The binder covered a patch on a DUF6894 domain-containing protein from Bradyrhizobium, made up of β-strands, a loop running between them and one side of a neighbouring helix. The binder was an antibody Fv, with residues numbered sequentially along each chain rather than by an antibody scheme. All structures and binding effects here were computed, and however reasonable they look, they remain predictions rather than measurements.

Target sequence: MRTYYFDTKDGVPVRDRIGLEFASAAAAITHSKQMASKIRRENPSGDVDRHVVVIDESGKEIHREAIYPA

Starting design: VH: EVQLVESGGVLVKPGGSLKLSCAASGFTFSDYIMSWVRQTPEKRLEWVATIVQDGNNKYYTDDVKGRFTVSRDNARNNLFLQMSHLRSEDTGIYYCSRPDTITGKDFWGRGTTLTVSS VL: DIQMTQSPTSLSVSVGETVTITCRISENNGFRSAWYQQKEGKSPQLLVYAADYLDDGVPSRFSGSGSGTQYSLKINSLQSEDFGNYYCQHWKSGRATFGGGTKVEIK

Predicted starting complex, target first:
């Protein structure tokens, strides 16, 4: 189990205050897709550059999930 | 509007078992992590458990590991805390909480009171 | 294994005074720190998150500050509705820790 953070980025990052443990990076990436879907449902239109950014416990960005796919 | 309503808190003897419930409404329940926080008679706040959206990850404070199980029913918008081997130090008000990882905003229920006493 | 030490344990103050409550965290990760207020008979309510962001509807007389391992909540010109208990809080890896609390009593 390793900790991952799920920041939101649209120019100024909003940092994840909780952090969650997952068995793999793939599981964390799946979680980021669920978050992006939630944000899109709550804000049906927005900046196409807005992402959920997956960060591992070393601070390395490992994935970006677009909130508004093209 | 967001509502969280806890229930099931009663007087229980030490060693007993009990299941707490939290009914959620006013939001898409399956989109949110959920947690339980208790408040002791001394007014200390103690985090108890967290469960992720799909229920596949669960986290517990060390004091309750092996005794408490958090679960959720996303079809019925319910959060649960199954408790066993209850001790007097488990006495308190149990709050259902919806923390938000994006904004830091949370919602808390009104709590349900558990008393563990002979 | 987060340790949180909150001080003072209690304050007795008059309306209009400025108060500061301090929390020390055993780990340098203060962007995950928050402050909660609990009024008598009510559930806790978030005041400050990410060290210094006010939650919606929180009066501007409240402010958070700090970095590293030390964080503070400041109440400027305390009002009668501000009495109650205050808690610092920190998340790590799906787990939360609360400070021991500060009771603020109106003199």
């Amino acid at each position: 189990m390793r900790t991952y953070y799920f920041d939101t980025k649209d120019g100024v990052p909003v940092r994840d205050r909780i952090g969650l443990e997952f068995a793999s990076a793939a599981a964390a990436i799946t979680h980021s897709k669920q978050m992006a879907s939630k944000i899109r449902r709550e804000n049906p239109s927005g900046d196409v550059d807005r992402h959920v950014v997956v960060i591992d416990e070393s601070g390395k960005e490992i994935h970006r999930e677009a909130i508004y796919p093209a | 509007e967001v509502q969280l309503v806890e229930s099931g808190g009663v007087l229980v003897k030490p060693g007993g078992s009990l299941k707490l419930s939290c009914a959620a409404s006013g939001f898409t329940f399956s989109d949110y992590i959920m947690s339980w926080v208790r408040q002791t008679p001394e007014k200390r706040l103690e985090w108890v458990a967290t469960i992720v959206q799909d229920g596949n990850n669960k986290y517990y404070t060390d004091d309750v590991k092996g005794r408490f199980t958090v679960s959720r029913d996303n079809a019925r918008n319910n959060l649960f805390l199954q408790m066993s081997h209850l001790r007097s130090e488990d006495t308190g008000i149990y709050y259902c909480s919806r923390p938000d990882t994006i904004t830091g905003k949370d919602f808390w229920g009104r709590g349900t009171t558990l008393t563990v006493s002979s | 294994d987060i340790q949180m030490t909150q001080s003072p344990t209690s304050l007795s103050v008059s309306v209009g005074e400025t108060v500061t409550i301090t929390c020390r965290i055993s780990e340098n990760n203060g962007f995950r720190s928050a402050w909660y207020q609990q009024k008598e008979g009510k559930s806790p309510q978030l005041l400050v998150y990410a060290a210094d962001y006010l939650d919606d509807g929180v009066p501007s007389r409240f402010s958070g500050s700090g970095s590293g391992t030390q964080y503070s909540l400041k109440i400027n010109s305390l009002q009668s509705e501000d009495f109650g208990n205050y808690y610092c809080q920190h998340w790590k890896s799906g787990r939360a820790t609360f400070g021991g609390g500060t009771k603020v009593e109106i003199k």

The model could not place the starting design on the target with confidence, so there were no dependable contacts to begin from.

The first trial, light-chain F31R in CDR-L1, left predicted binding about the same. Exchanging an aromatic ring for a positive charge did not settle the pose, and the start remained the best design so far.

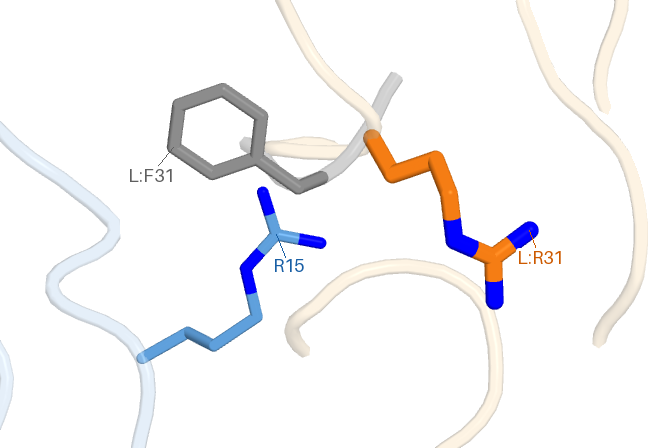
Light-chain F31R near target R15, with the old binder laid onto the new pose; old side chains are gray, new ones orange and target residues blue. The close-ups each come from a single predicted structure, whose polar contacts are dashed; some don't hold up in repeat predictions, and the text doesn't count them.

Heavy-chain N57D, in CDR-H2, was neither favored nor disfavored by the calculation. Aspartate kept the shape of asparagine and added a negative charge, but the placement stayed uncertain and the mutation was dropped.

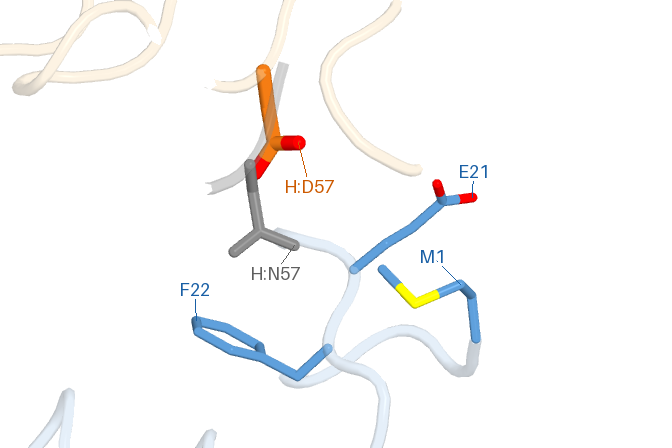
Heavy-chain N57D with target M1, E21 and F22.

With light-chain F31I, the design was about as likely to bind, by the model. A branched aliphatic side chain defined the interface no better than the ring had, and it was not kept.

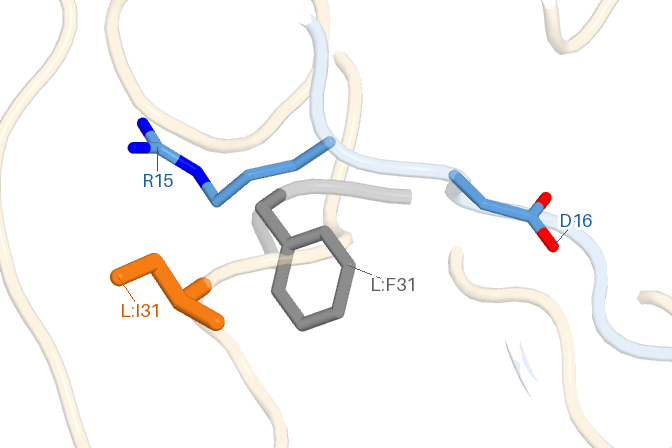
Light-chain F31I with target R15 and D16.

Light-chain F31E also made no appreciable difference to the calculation and was set aside. Neither charge at this position had produced a reliable pose.

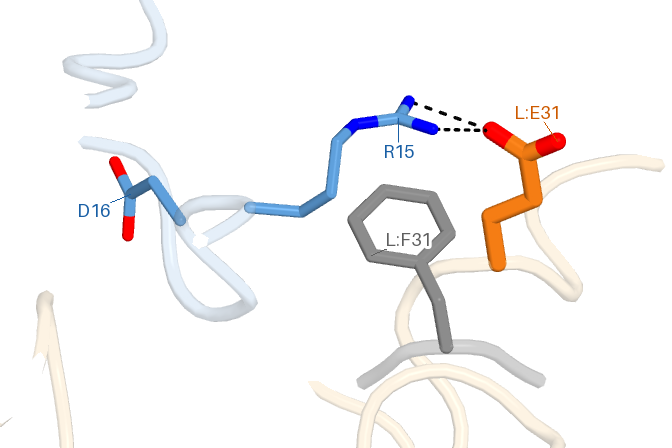
Light-chain F31E with target R15 and D16.

The next trial combined light-chain R32W in CDR-L1 with light-chain Y49T in the framework, and predicted binding held level. Adding a ring at one site and removing one at the other left the pose unresolved, so neither was retained.

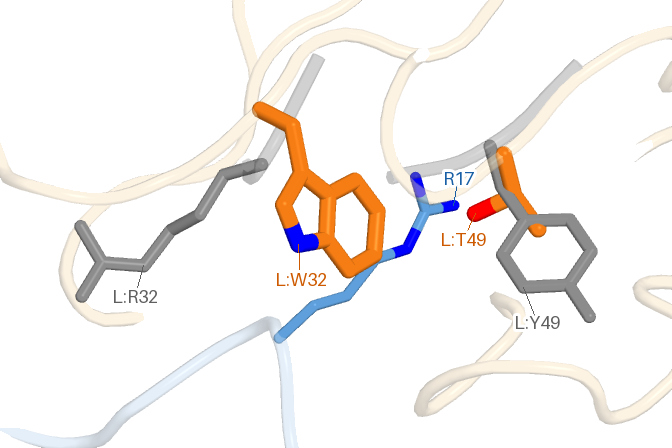
Light-chain R32W and Y49T with target R17, the old binder laid onto the new pose.

Heavy-chain Y32F in CDR-H1, together with heavy-chain D106L in CDR-H3, was disfavored by the calculation. The pair removed a hydroxyl and a carboxylate, but without a trustworthy pose the loss could not be traced to either. Both were discarded.

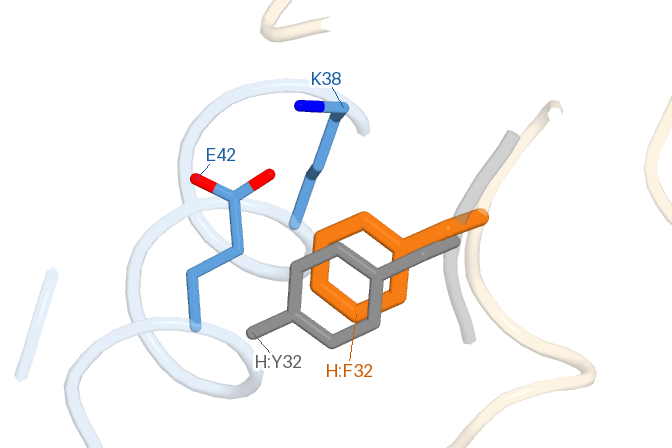
Heavy-chain Y32F with target K38 and E42, the old binder laid onto the new pose.

Light-chain F31M, paired with light-chain R95T in CDR-L3, was predicted to leave binding much as it was. There were still no reliable contacts to interpret, and the starting design stood.

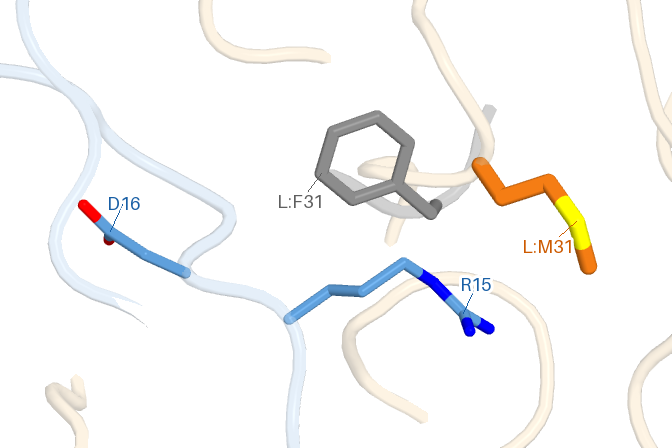
Light-chain F31M with target R15 and D16.

Heavy-chain T101Y in CDR-H3 and light-chain G30D in CDR-L1 were together predicted to boost binding. A confident pose appeared, with heavy-chain Y101 lying against target F6, D16, L20 and M35. It hydrogen-bonded to target H31, and its backbone paired with that of target R17. Tyrosine suits such a site, offering a broad ring to nonpolar neighbours and a hydroxyl to a polar one. Light-chain D30 made no lasting contact, so the tyrosine seemed the likelier cause, though neither was tested alone. Both were carried forward in the new best design so far.

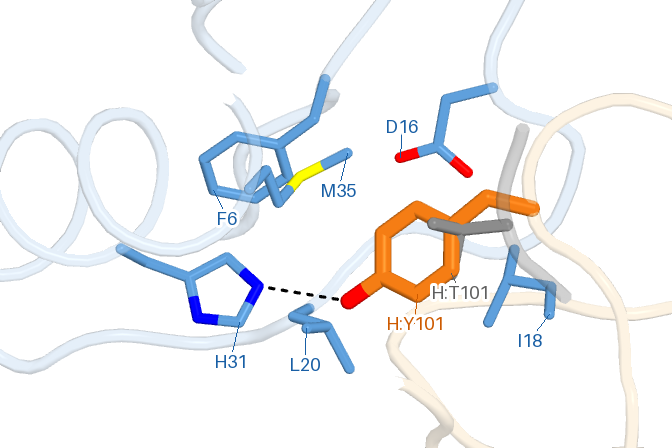
Heavy-chain T101Y with target F6, D16, I18, L20, H31 and M35.

Heavy-chain D31K, in CDR-H1, was strongly disfavored by the calculation. The aspartate had rested against K38 on the target helix and formed a salt bridge with target R41, despite the like charge of target E42 nearby. With lysine, the pose became unreliable. Putting a positive charge beside two basic residues probably cost more than any attraction to E42 could repay, and the aspartate stayed.

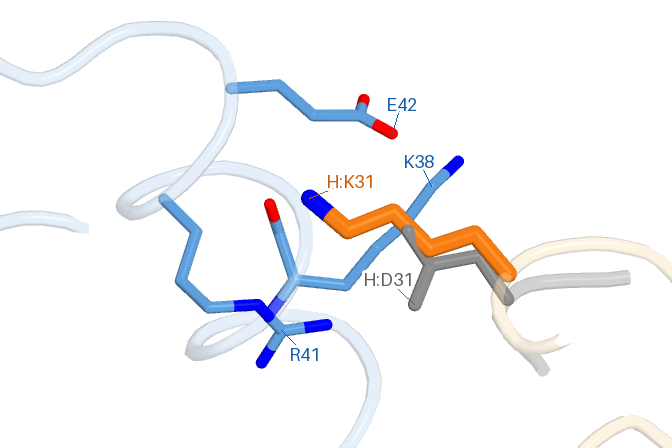
Heavy-chain D31K with target K38, R41 and E42, the variant laid onto the earlier design's pose.

After heavy-chain Y59L in CDR-H2, the design was less likely to bind, by the model. The tyrosine had packed against target L20 and E21 and hydrogen-bonded to the E21 backbone. Leucine is shorter and has no hydroxyl, which may explain why the model lost confidence in the placement. The mutation was rejected.

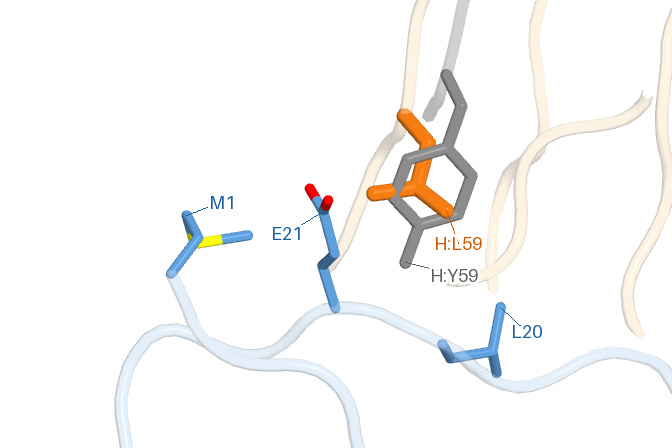
Heavy-chain Y59L with target M1, L20 and E21.

Combining heavy-chain D100S in CDR-H3 with light-chain R95G was predicted to diminish binding. The aspartate had only grazed target I18, whereas the arginine had formed a salt bridge with target E21. The variant had no dependable pose and was dropped. Losing the bridge was a plausible cause, but this trial could not separate the two mutations.

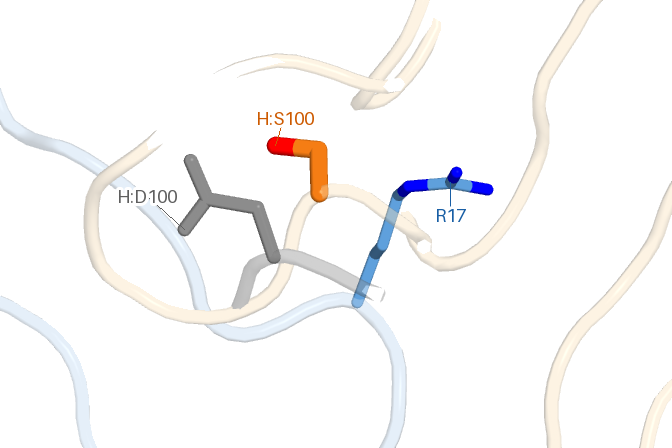
Heavy-chain D100S with target R17.

The modelled interface deteriorated with light-chain R32I. Although close to the like charge of target R15, the arginine had lain against target Y5 and R17, and without it the pose was uncertain. Its long side chain may have provided packing that isoleucine could not reach, so arginine remained.

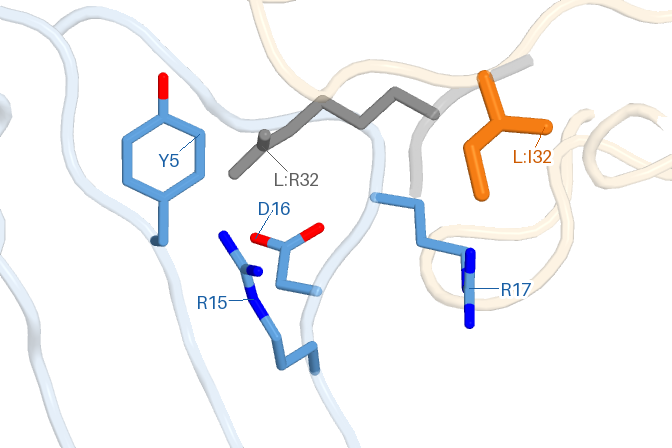
Light-chain R32I with target Y5, R15, D16 and R17.

In the following trial, heavy-chain Q53E in CDR-H2 was favored by the calculation. Glutamine and glutamate both merely brushed target H31, so local contacts did not explain the gain. Elsewhere, heavy-chain Y32 acquired a hydrogen bond to target E42, and heavy-chain D100 a backbone hydrogen bond to target R17, suggesting a small shift in how the loops sat. This became the best design so far.

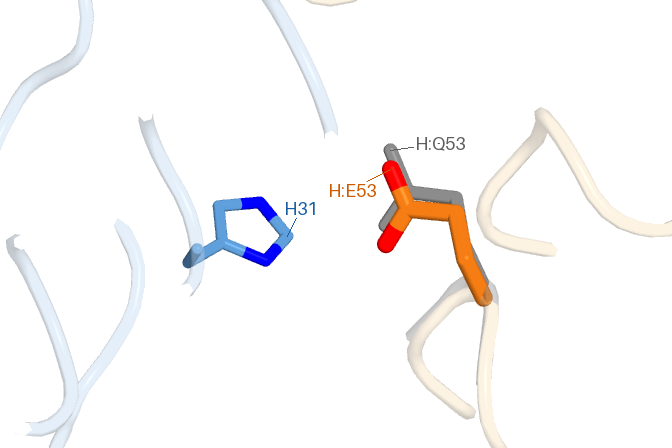
Heavy-chain Q53E with target H31.

Heavy-chain V52I, the adjacent CDR-H2 position, was predicted to boost binding greatly. Both residues packed against target L20, and the unchanged contact did not account for so large an effect. Isoleucine's extra carbon may have filled the space beside the leucine more snugly. The mutation was carried forward.

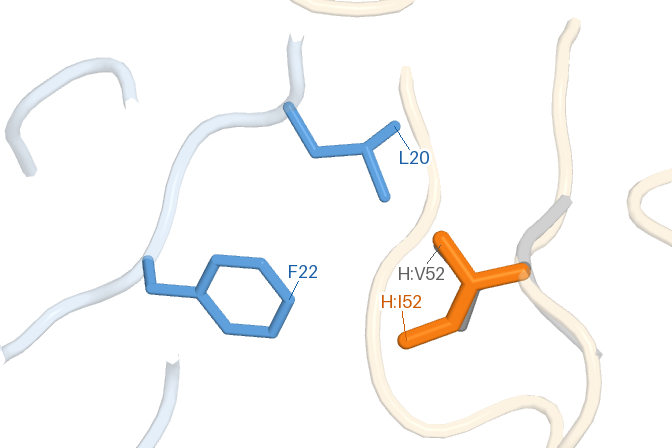
Heavy-chain V52I with target L20 and F22.

With heavy-chain P99V in CDR-H3, the modelled interface deteriorated sharply. Valine still packed on target I18, as proline had, but heavy-chain D100 and Y101 lost their backbone hydrogen bonds to target R17, and heavy-chain I102 left target V14. New contacts, from heavy-chain I33 to target L20 and from heavy-chain E53 and Y101 to target H31, did not compensate. Proline's ring probably held the loop in the shape needed for backbone pairing, and it was retained.

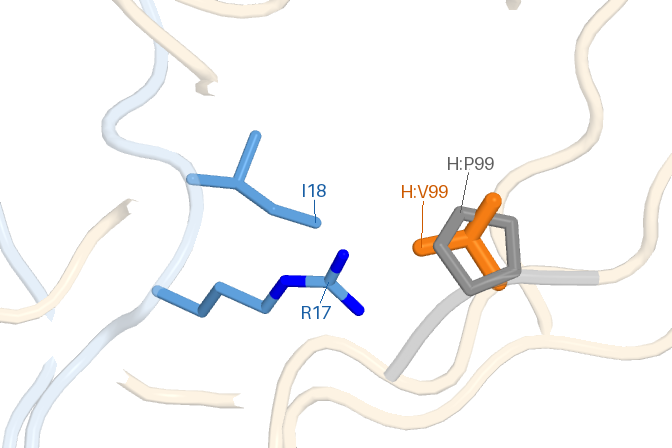
Heavy-chain P99V with target R17 and I18.

Light-chain F31I, tried again on the current design, left predicted binding essentially unchanged. Phenylalanine had barely reached target R17, while isoleucine leaned on target R15. The exchange of contacts brought no evident benefit and was not adopted.

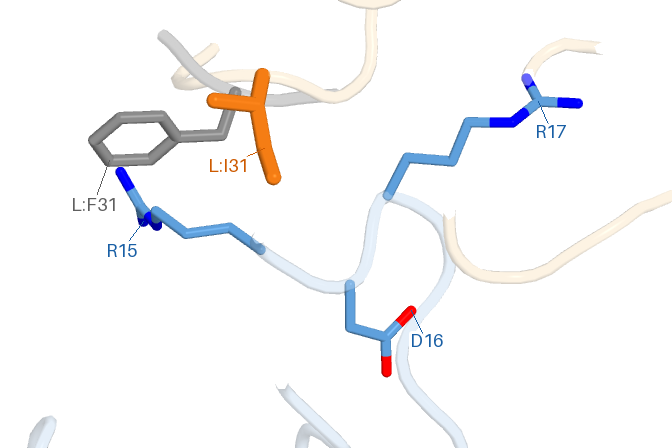
Light-chain F31I with target R15, D16 and R17.

The calculation was similarly indifferent to light-chain F31W. The larger ring packed on target R15 instead of skimming R17, and heavy-chain T103 gained a backbone hydrogen bond to target R17. These added contacts did not amount to a better design, so phenylalanine stayed.

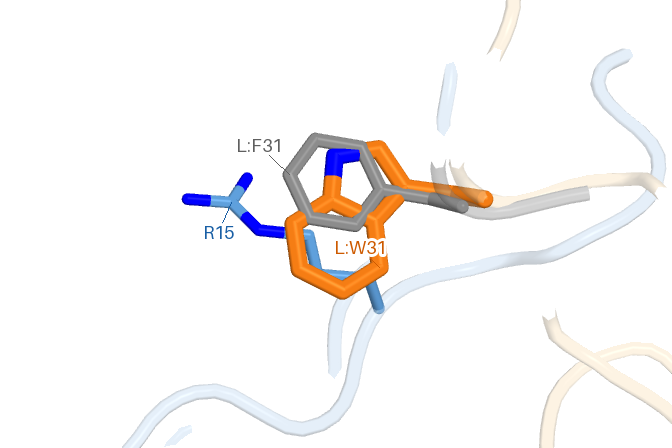
Light-chain F31W with target R15.

Light-chain S93Q, in CDR-L3, made the design far less likely to bind, by the model. Serine had hydrogen-bonded to target T3, packed on target E21 and paired backbone to backbone with target I18. Glutamine packed on and hydrogen-bonded to both T3 and E21, but the I18 pairing disappeared, as did the backbone bond from heavy-chain D100 to target R17. The longer side chain probably pushed the binder off the target loop, and it was rejected.

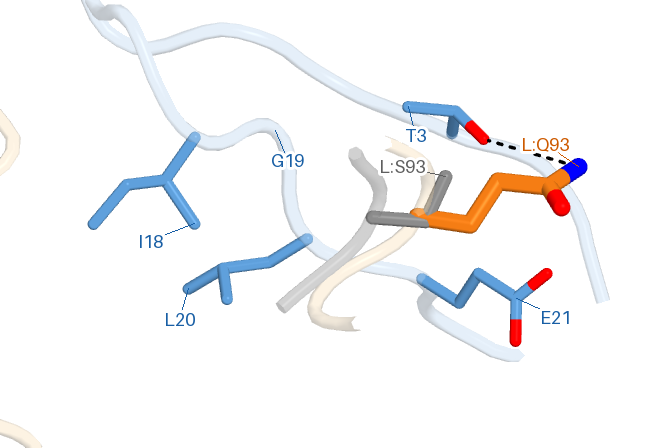
Light-chain S93Q with target T3, I18, G19, L20 and E21.

The best design overall carried heavy-chain V52I, Q53E and T101Y with light-chain G30D. It had a confidently modelled interface and was strongly favored over the start.

Final design: VH: EVQLVESGGVLVKPGGSLKLSCAASGFTFSDYIMSWVRQTPEKRLEWVATIIEDGNNKYYTDDVKGRFTVSRDNARNNLFLQMSHLRSEDTGIYYCSRPDYITGKDFWGRGTTLTVSS VL: DIQMTQSPTSLSVSVGETVTITCRISENNDFRSAWYQQKEGKSPQLLVYAADYLDDGVPSRFSGSGSGTQYSLKINSLQSEDFGNYYCQHWKSGRATFGGGTKVEIK

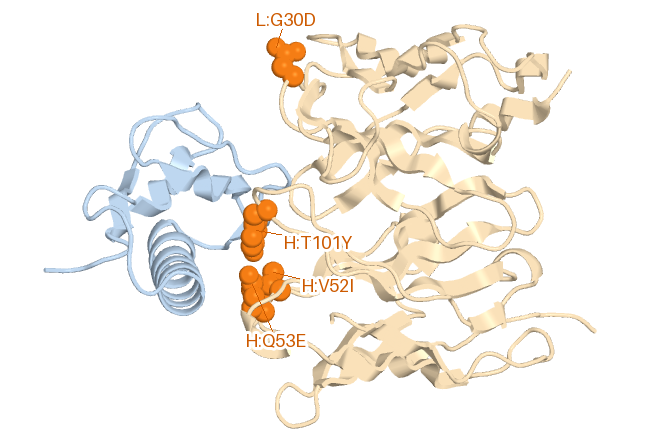
The final complex, with the target pale blue, the binder pale orange and side chains that differ from the start as orange spheres.

For this target, the predictions favored a binder that paired with the backbone of the R17–I18–G19 loop, through heavy-chain D100 and Y101 and light-chain S93 and G94. That pairing appeared to need a rigid proline at heavy-chain 99 and a small side chain at light-chain 93. Around it, the favored design packed heavy-chain Y101 against target I18, L20 and M35, heavy-chain I52 and Y59 against target L20, and light-chain R32 and W91 against target R17. Both tyrosines also made hydrogen bonds.

Among charged residues, the calculation preferred an acid at heavy-chain 31, facing target K38 and R41, and glutamate at heavy-chain 53 for less obvious reasons. Light-chain R95 opposite target E21 and heavy-chain Y32 opposite target E42 looked worth keeping, though neither was changed alone. Light-chain 31 offered little to gain. The changes to avoid, by the model, were a positive charge at heavy-chain 31, shorter aliphatic replacements at heavy-chain 59 or light-chain 32, and any mutation that traded backbone hydrogen bonds with the target loop for extra side-chain contacts.